# Design review: a nanobody against a DUF1566 domain-containing protein

Target, from Dechloromonas sp. TW-R-39-2: MSNIGIPELSEGERYLGVFSDLSGNLHHTILLSGDNDFAKWSAQMAWAKSIGGDLPTRAELLMAYETLPEAFQKTGYWSNTTHRSESGWAWFQHFGYGTQYYGHKDDELRARAVRRLPIQ

Starting nanobody (VHH): QVKLEESGGGLVQAGGSLRLSCAASGRTRSIFIMGWFRQTPGKERELVAAINLNDGITHYADSVKGRFTISRDNAKSTVYLQMNSLKPEDTAVYYCAAVSPSAPDPYWGPGTQVTVSS

In silico complex, binder last:
């Protein structure tokens, strides 16, 4: 695990932590600068990609709520995670209530983006 | 903005029934949870029942399970509380609440009085 320490961050970036994928591969997740105003889920997905990142997973948003809540407004933030059985809904994290739940993709919520750095 | 308006409160004999309504107006599409709280003088508001407007999943306080039923009419942006087998301890002001993922705090109605006489 040669690069498990906190990576070098650019101005405005915040470190979220280490996460694994389903294959057991590890990565650092880094919160990018910028907080996009209320928009539909598909627009937030596209926005995050346009700045070189992705929307956070549910796990990454939960870590953000626990460790970096001040980096978010007290509203709902979209995750990249869709509802398991209903294609019209996606998960969000509310930074006021601290809950995760699903909303209709046509509802407008805020977003922040992350980038991921594999741990080799 | 969301505005909530309760109706259906009143005086009823113990063992009787009432049906409360809460109509939401304004930007109601963003509301995903609605519910009822009640408050007696000198006590904190307590949750009575809640319903998720997206999937219909309900939650009830133990003190009302089996007696009260929350339901919804999404076309009218309205939730109902059917209160059966009322007891004097159900006497309270009943408040409707609505939760939006885009707002930091719940919206509240002005409340409706329910009085159950013995």
């Amino acid at each position: 695990m040669s690069n498990i320490g906190i990576p070098e961050l650019s101005e405005g970036e915040r470190y979220l932590g280490v996460f694994s994928d389903l294959s057991g591969n590890l990565h650092h997740t880094i919160l990018l600068s910028g907080d996009n105003d209320f928009a539909k889920w598909s627009a937030q997905m596209a926005w995050a990609k346009s700045i070189g990142g992705d929307l956070p997973t549910r796990a990454e948003l939960l870590m953000a709520y626990e460790t970096l809540p001040e980096a978010f407004q007290k509203t709902g933030y979209w995750s990249n995670t869709t509802h398991r059985s209903e294609s019209g809904w996606a998960w969000f994290q509310h930074f006021g209530y601290g809950t995760q739940y699903y909303g209709h993709k046509d509802d407008e919520l805020r977003a922040r983006a992350v980038r991921r750095l594999p741990i080799q | 903005q969301v505005k909530l308006e309760e109706s259906g409160g009143g005086l009823v004999q113990a063992g009787g029934s009432l049906r409360l309504s809460c109509a939401a107006s304004g930007r109601t599409r963003s509301i995903f949870i609605m519910g009822w709280f009640r408050q007696t003088p000198g006590k904190e508001r307590e949750l009575v029942a809640a319903i998720n407007l997206n999937d219909g999943i309900t939650h009830y306080a133990d003190s009302v399970k089996g007696r009260f039923t929350i339901s919804r009419d999404n076309a009218k942006s309205t939730v109902y509380l059917q209160m059966n087998s009322l007891k004097p301890e159900d006497t309270a002001v009943y408040y409707c609440a609505a939760v939006s993922p885009s707002a930091p705090d719940p919206y509240w109605g002005p409340g409706t009085q329910v009085t159950v006489s013995s």

The site spans strands and loops of the target. The binder's CDR3 meets target F38, K74, G76, F92, H94, Y97 and L109, while CDR2 lies against target W89 and Y101. In CDR1, F32 also rests on target Y101, and R29 reaches target D106 and D107.

Numbering is sequential along each chain, and all substitutions are in the binder. The structures and binding effects described here are computed, not measured.

## R to S at 29, D to L at 105

R to S at position 29 with D to L at position 105 is predicted to impair binding. In the starting design, binder R29 hydrogen-bonds to the backbone of target D106 and forms a salt bridge with D107, while binder D105 only grazes target Y97. The variant has no reliable pose. Losing the charge pair may matter, but the substitutions cannot be separated.

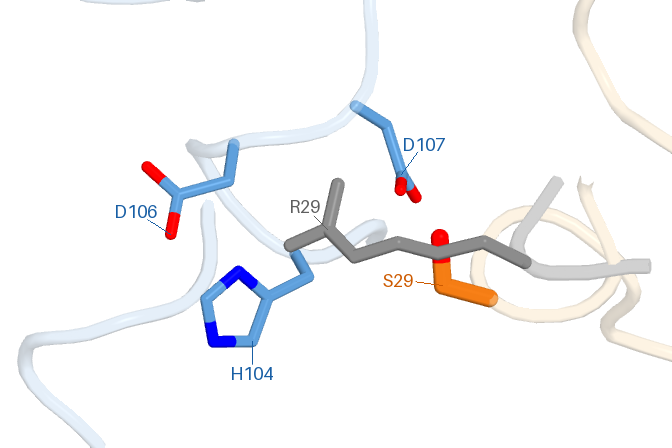
R to S at position 29, with the old side chain gray, the new one orange and target H104, D106 and D107 blue. These views use one predicted model apiece and draw its polar contacts as dashes; the text goes by what most predictions agree on, which may be fewer bonds.

## D to V at 55, P to I at 106

For D to V at position 55 with P to I at position 106, the predicted verdict is unfavorable. Binder D55 hydrogen-bonds to target Y101, and binder P106 rests on target Y97. Valine has no polar side chain and isoleucine may loosen CDR3, though no dependable structure supports either explanation.

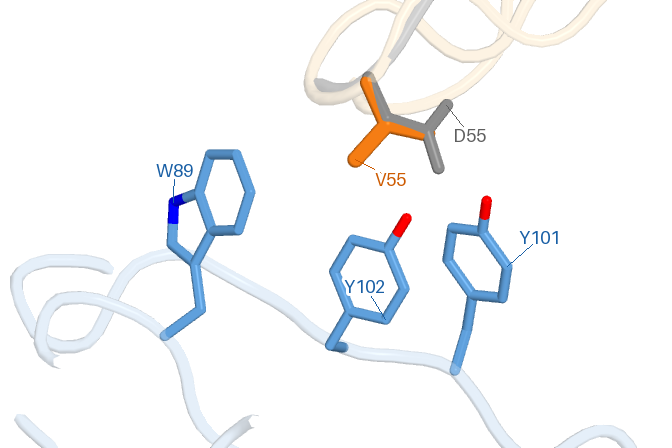
D to V at position 55, overlaid on the earlier pose beside target W89, Y101 and Y102.

## N to L at 52

With N to L at position 52, the modelled complex is about as tight as before. Leucine still contacts target Y101 but cannot hydrogen-bond to it, and binder P101 loses its backbone bond to target H94. Nonpolar contact may offset these losses. The starting design remains the current lead.

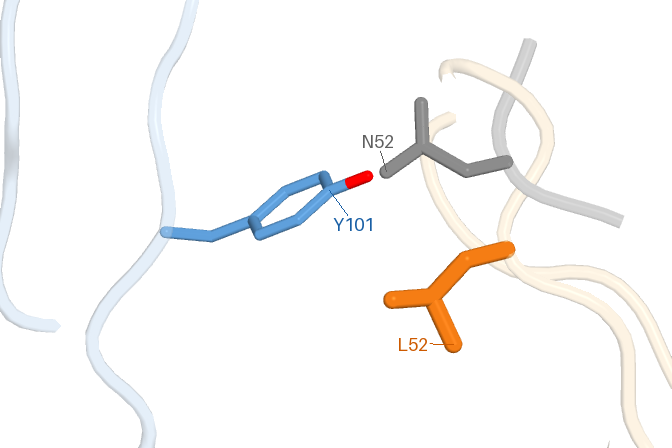
N to L at position 52 beside target Y101.

## D to N at 55, P to V at 101

Swap in D to N at position 55 and P to V at position 101, and predicted binding weakens. Binder P101 sits against target F92 and L109, with backbone hydrogen bonds to target G76 and H94. The variant cannot be placed confidently. Branched valine may fit poorly, or the charge at 55 may matter.

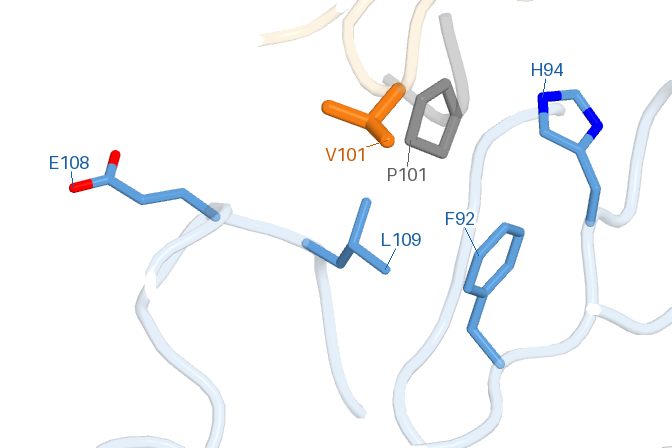
P to V at position 101, overlaid on the earlier pose beside target F92, H94, E108 and L109.

## V to L at 99

V to L at position 99 registers as tighter in the predictions. Both CDR3 side chains lie against target Y97, and the backbone of binder A103 gains a hydrogen bond to that tyrosine. The longer leucine plausibly seats the loop better against the ring. This variant becomes the current lead.

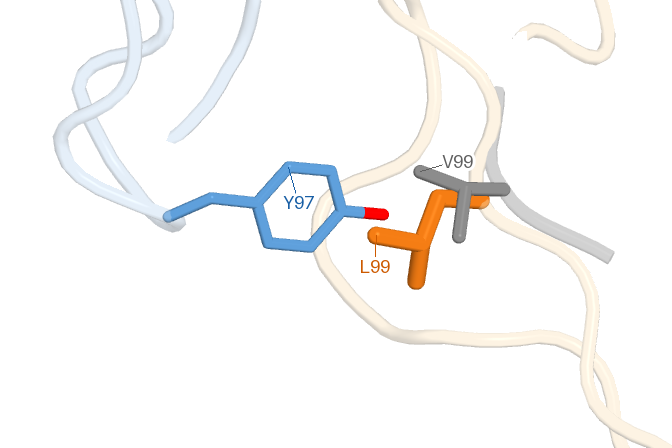
V to L at position 99 beside target Y97.

## N to F at 52, D to V at 55

The variant with N to F at position 52 and D to V at position 55 is expected to associate less readily than the current lead. In that lead, binder N52 hydrogen-bonds to target Y101, while binder D55 only brushes target Y101 and Y102. No clear pose emerges. Position 52 has tolerated leucine, so suspicion falls tentatively on the valine.

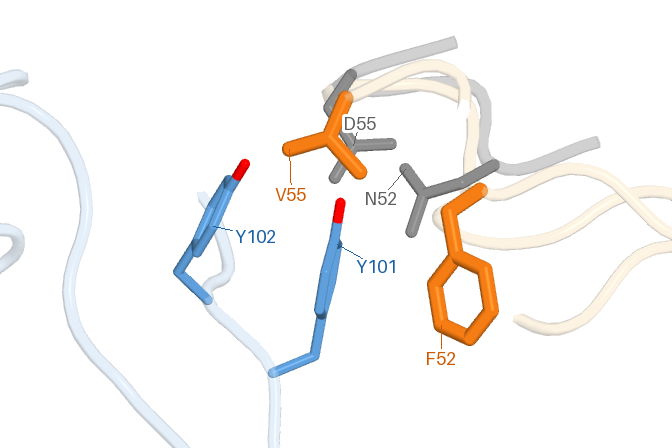
N to F at position 52 and D to V at position 55 near target Y101 and Y102.

## P to R at 101

P to R at position 101 is predicted to impair binding severely. Binder P101 nestles against target F92 and L109, its backbone bonded to target T75, G76 and H94. Arginine yields no credible pose, suggesting that this spot cannot house a long, charged side chain.

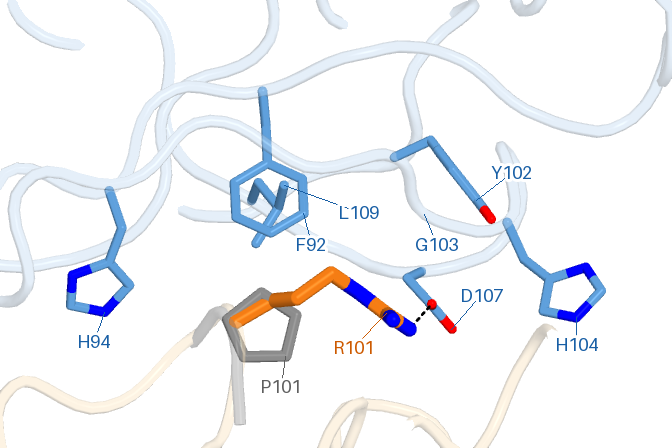
P to R at position 101 among target F92, H94, Y102 and L109.

## F to A at 32, P to L at 101

For F to A at position 32 with P to L at position 101, the computed verdict is strongly unfavorable. Binder F32 covers target Y97 and Y101 in the current lead. Alanine removes that ring, and leucine may crowd target F92 and L109. Either could explain why the variant finds no settled pose.

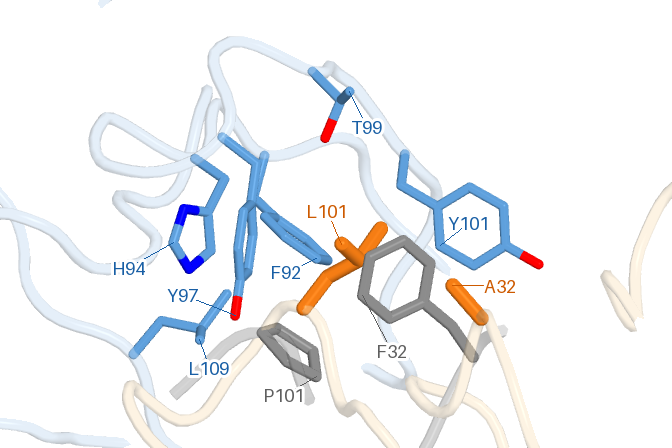
F to A at position 32 and P to L at position 101 near target F92, Y97, Y101 and L109.

## R to I at 29, S to E at 30

With R to I at position 29 and S to E at position 30, the modelled complex is looser. Neither CDR1 residue holds a steady contact in the current lead, and the variant's placement is uncertain, so contacts do not explain the result. A more negative loop might be repelled by target D106 and D107.

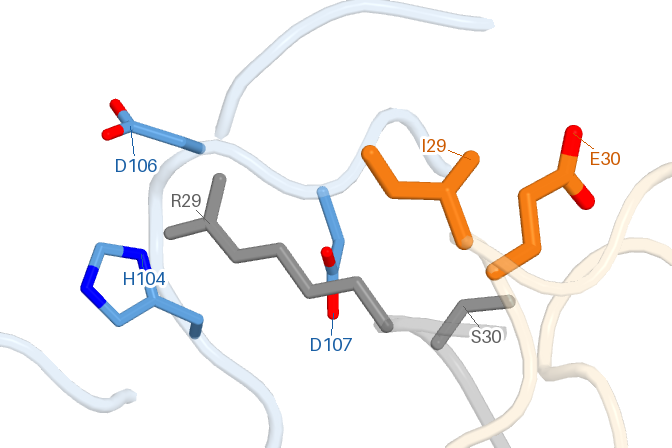
R to I at position 29 and S to E at position 30 near target H104, D106 and D107.

## R to I at 29, D to L at 55

Introduce R to I at position 29 and D to L at position 55, and predicted binding ends up much weaker. Both trade charge for hydrophobic bulk, and no trustworthy pose results. Binder R29 and D55 hardly engage the target in the current lead, leaving the size of the loss unexplained.

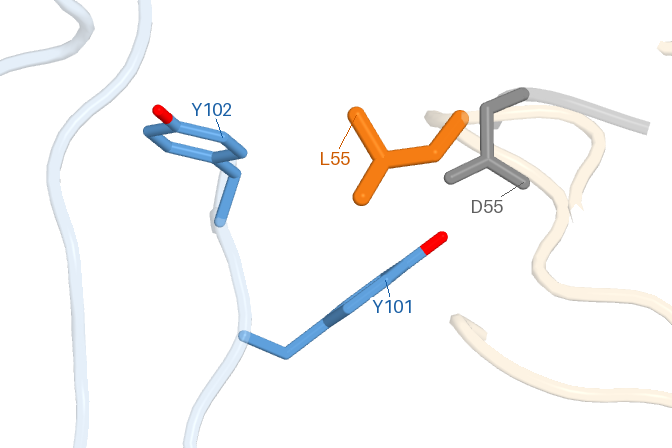
D to L at position 55 beside target Y101 and Y102.

## N to S at 54, S to R at 102

N to S at position 54 with S to R at position 102 comes out about level with the current lead in predicted binding. Arginine keeps the contact with target F38, adding a salt bridge to E108 and a backbone bond to T75. Binder S54, however, only skims target W89, where asparagine packs. Gain and loss may cancel, and neither substitution is kept.

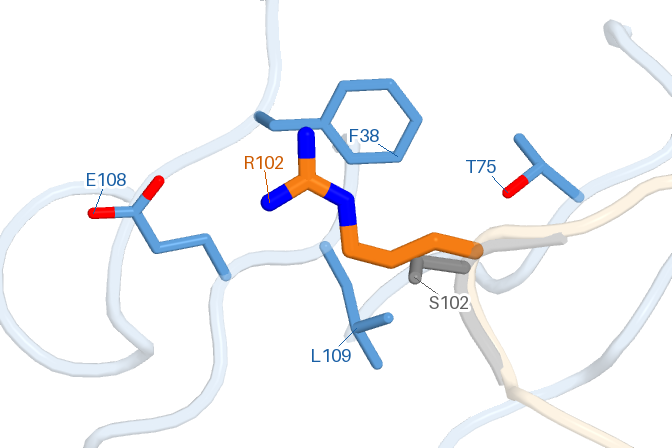
S to R at position 102 near target F38, T75, E108 and L109.

## N to W at 52, N to F at 54

The variant with N to W at position 52 and N to F at position 54 is expected to associate far more readily. Binder W52 stays against target Y101 without the former hydrogen bond. Binder F54 extends beyond target W89 to H83, E86, Y101 and Y102, and the binder backbone at 54 and 55 now bonds to target Y101.

Binder F32 also gains target T99, while CDR3 gives up backbone bonds to target H94 and Y97 and contact with K74. Burying rings against this aromatic patch plausibly outweighs those losses. The pair shares the credit and enters the current lead.

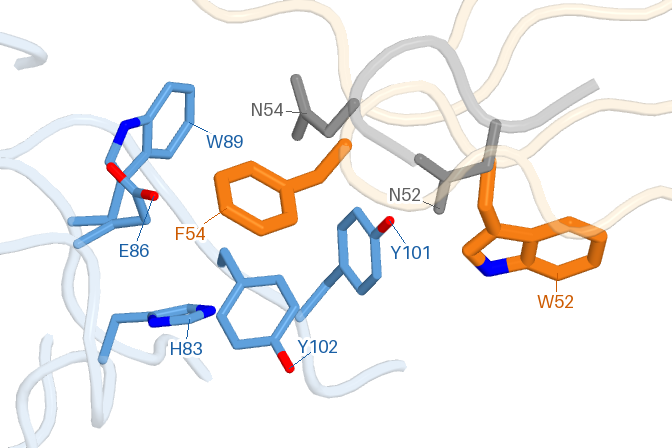
N to W at position 52 and N to F at position 54 with target H83, E86, W89, Y101 and Y102.

## S to G at 30, F to Y at 54

S to G at position 30 with F to Y at position 54 is predicted to weaken binding. Position 30 grazes target D107 either way. Tyrosine keeps target W89, Y101 and Y102 but loses H83 and E86, and binder D55 stops packing against target Y101. The added hydroxyl may fit poorly, though glycine's flexibility could contribute.

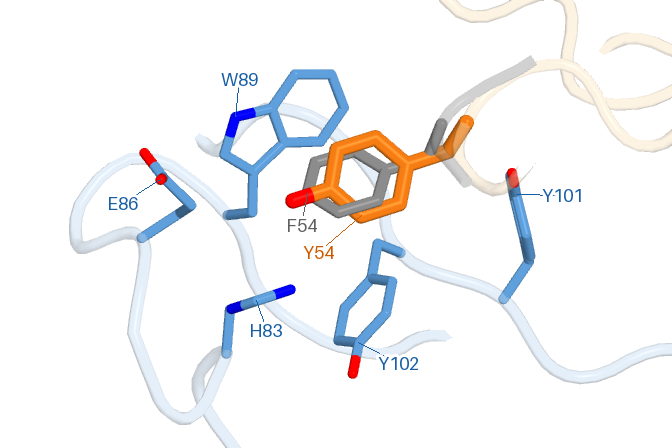
F to Y at position 54 with target H83, E86, W89, Y101 and Y102.

## S to T at 102, A to G at 103

For S to T at position 102 with A to G at position 103, the predicted verdict is unfavorable. Threonine preserves serine's contacts with target F38 and T75. Glycine keeps the backbone bond to target H94 and adds another to Y97, yet binder P106 comes off that tyrosine. A more flexible CDR3 may be the cost.

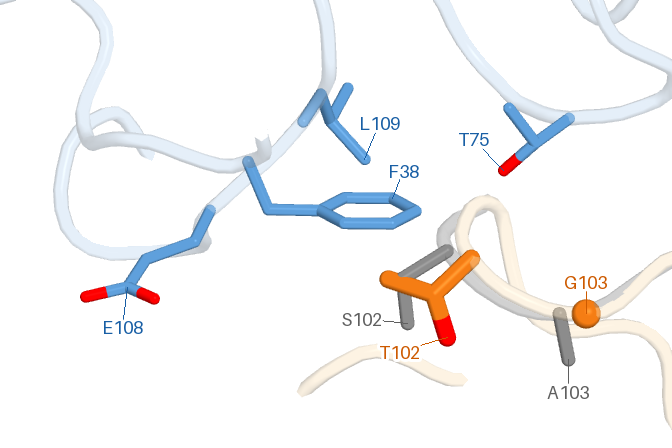
S to T at position 102 and A to G at position 103 near target F38, T75, E108 and L109.

## S to Y at 30, A to T at 103

With S to Y at position 30 and A to T at position 103, the modelled complex is tighter. Tyrosine lies against target H104, D106 and D107, a loop that serine scarcely reaches, and threonine retains the backbone bond to target H94. Binder F32 gains target Y97, while binder R29 loses the salt bridge to target D107 seen in the preceding lead. Either substitution could supply the benefit, and both carry forward.

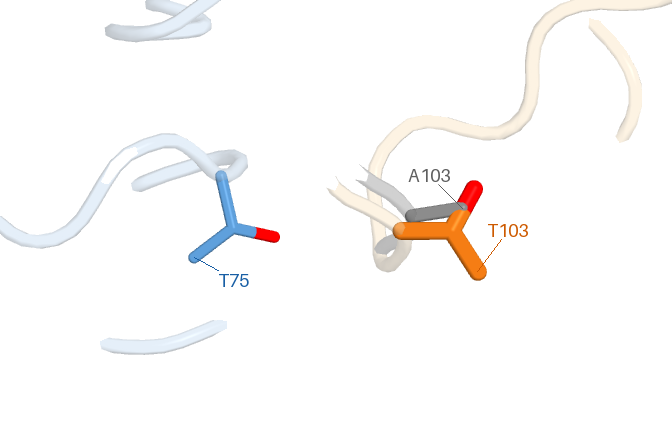
A to T at position 103 near target T75.

## Y to R at 30, P to R at 101

Swap in Y to R at position 30 and P to R at position 101, and predicted binding falls sharply. The variant gives up the ring that meets target H104, D106 and D107, and has no reliable pose. Arginine at 101 is damaging alone in an earlier variant, so crowding at target F92 and L109 is the likelier cause.

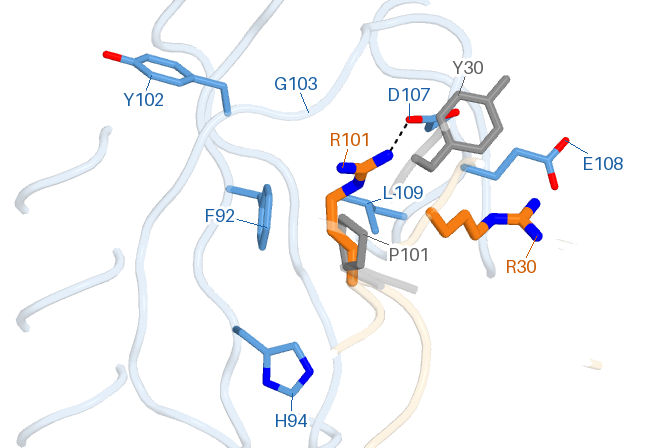
Y to R at position 30 and P to R at position 101 near target F92, H94, D107 and L109.

## Y to S at 30, P to A at 101

Y to S at position 30 with P to A at position 101 registers as tighter in the predictions. The restored serine merely brushes target D107. Alanine loses the backbone bond to target T75 but keeps that to G76 and still fits against F92 and L109. A small residue may settle here with less strain than proline, although alanine is not tested alone. Both substitutions are kept.

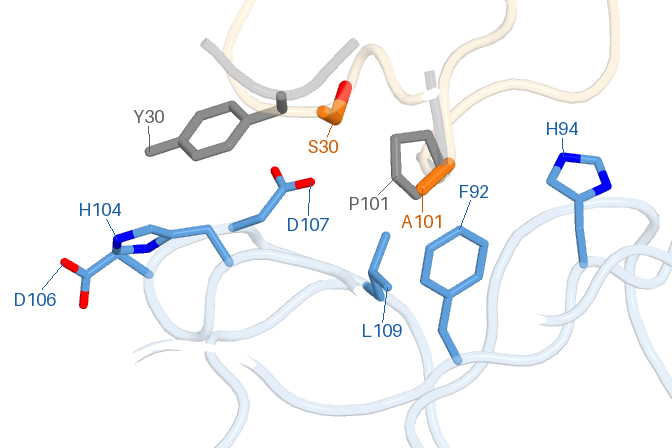
Y to S at position 30 and P to A at position 101 near target F92, H94, D107 and L109.

## The resulting design and what the target favors

The best design differs from the start by carrying W52, F54, L99, A101 and T103. Its interface is confidently modelled, and its predicted binding is far stronger.

Final sequence: QVKLEESGGGLVQAGGSLRLSCAASGRTRSIFIMGWFRQTPGKERELVAAIWLFDGITHYADSVKGRFTISRDNAKSTVYLQMNSLKPEDTAVYYCAALSASTPDPYWGPGTQVTVSS

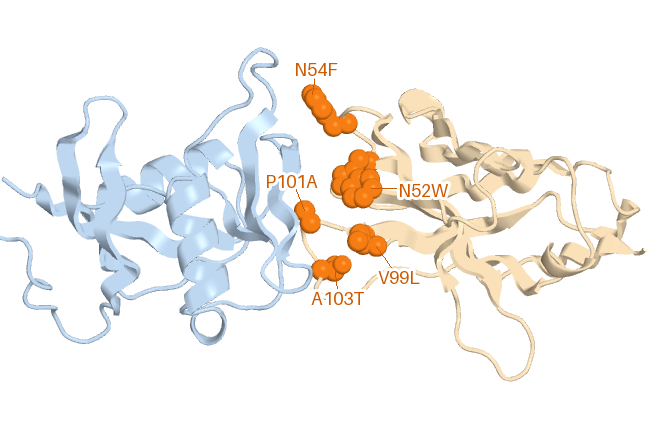
The final complex, with the target pale blue, the binder pale orange and side chains that differ from the start as orange spheres.

The predictions favor covering the target's aromatic residues with rings and nonpolar side chains. Binder W52 and F54 together cover the patch around target W89 and Y101, binder F32 spans target F92, Y97, T99 and Y101, and binder L99 and P106 meet target Y97.

At binder position 101, they favor a compact residue, alanine or proline, whose backbone bonds to target G76. Serine at 102 and threonine at 103 suit the neighboring contacts with target F38 and H94. Position 30 needs no large side chain.

The clearest thing to avoid is arginine at binder position 101. Paired substitutions also argue, less firmly, against valine or leucine there, tyrosine at 54 and glycine at 30 or 103. Binder R29 and D55 are worth keeping: every variant replacing either is predicted to bind less well, although neither is changed alone.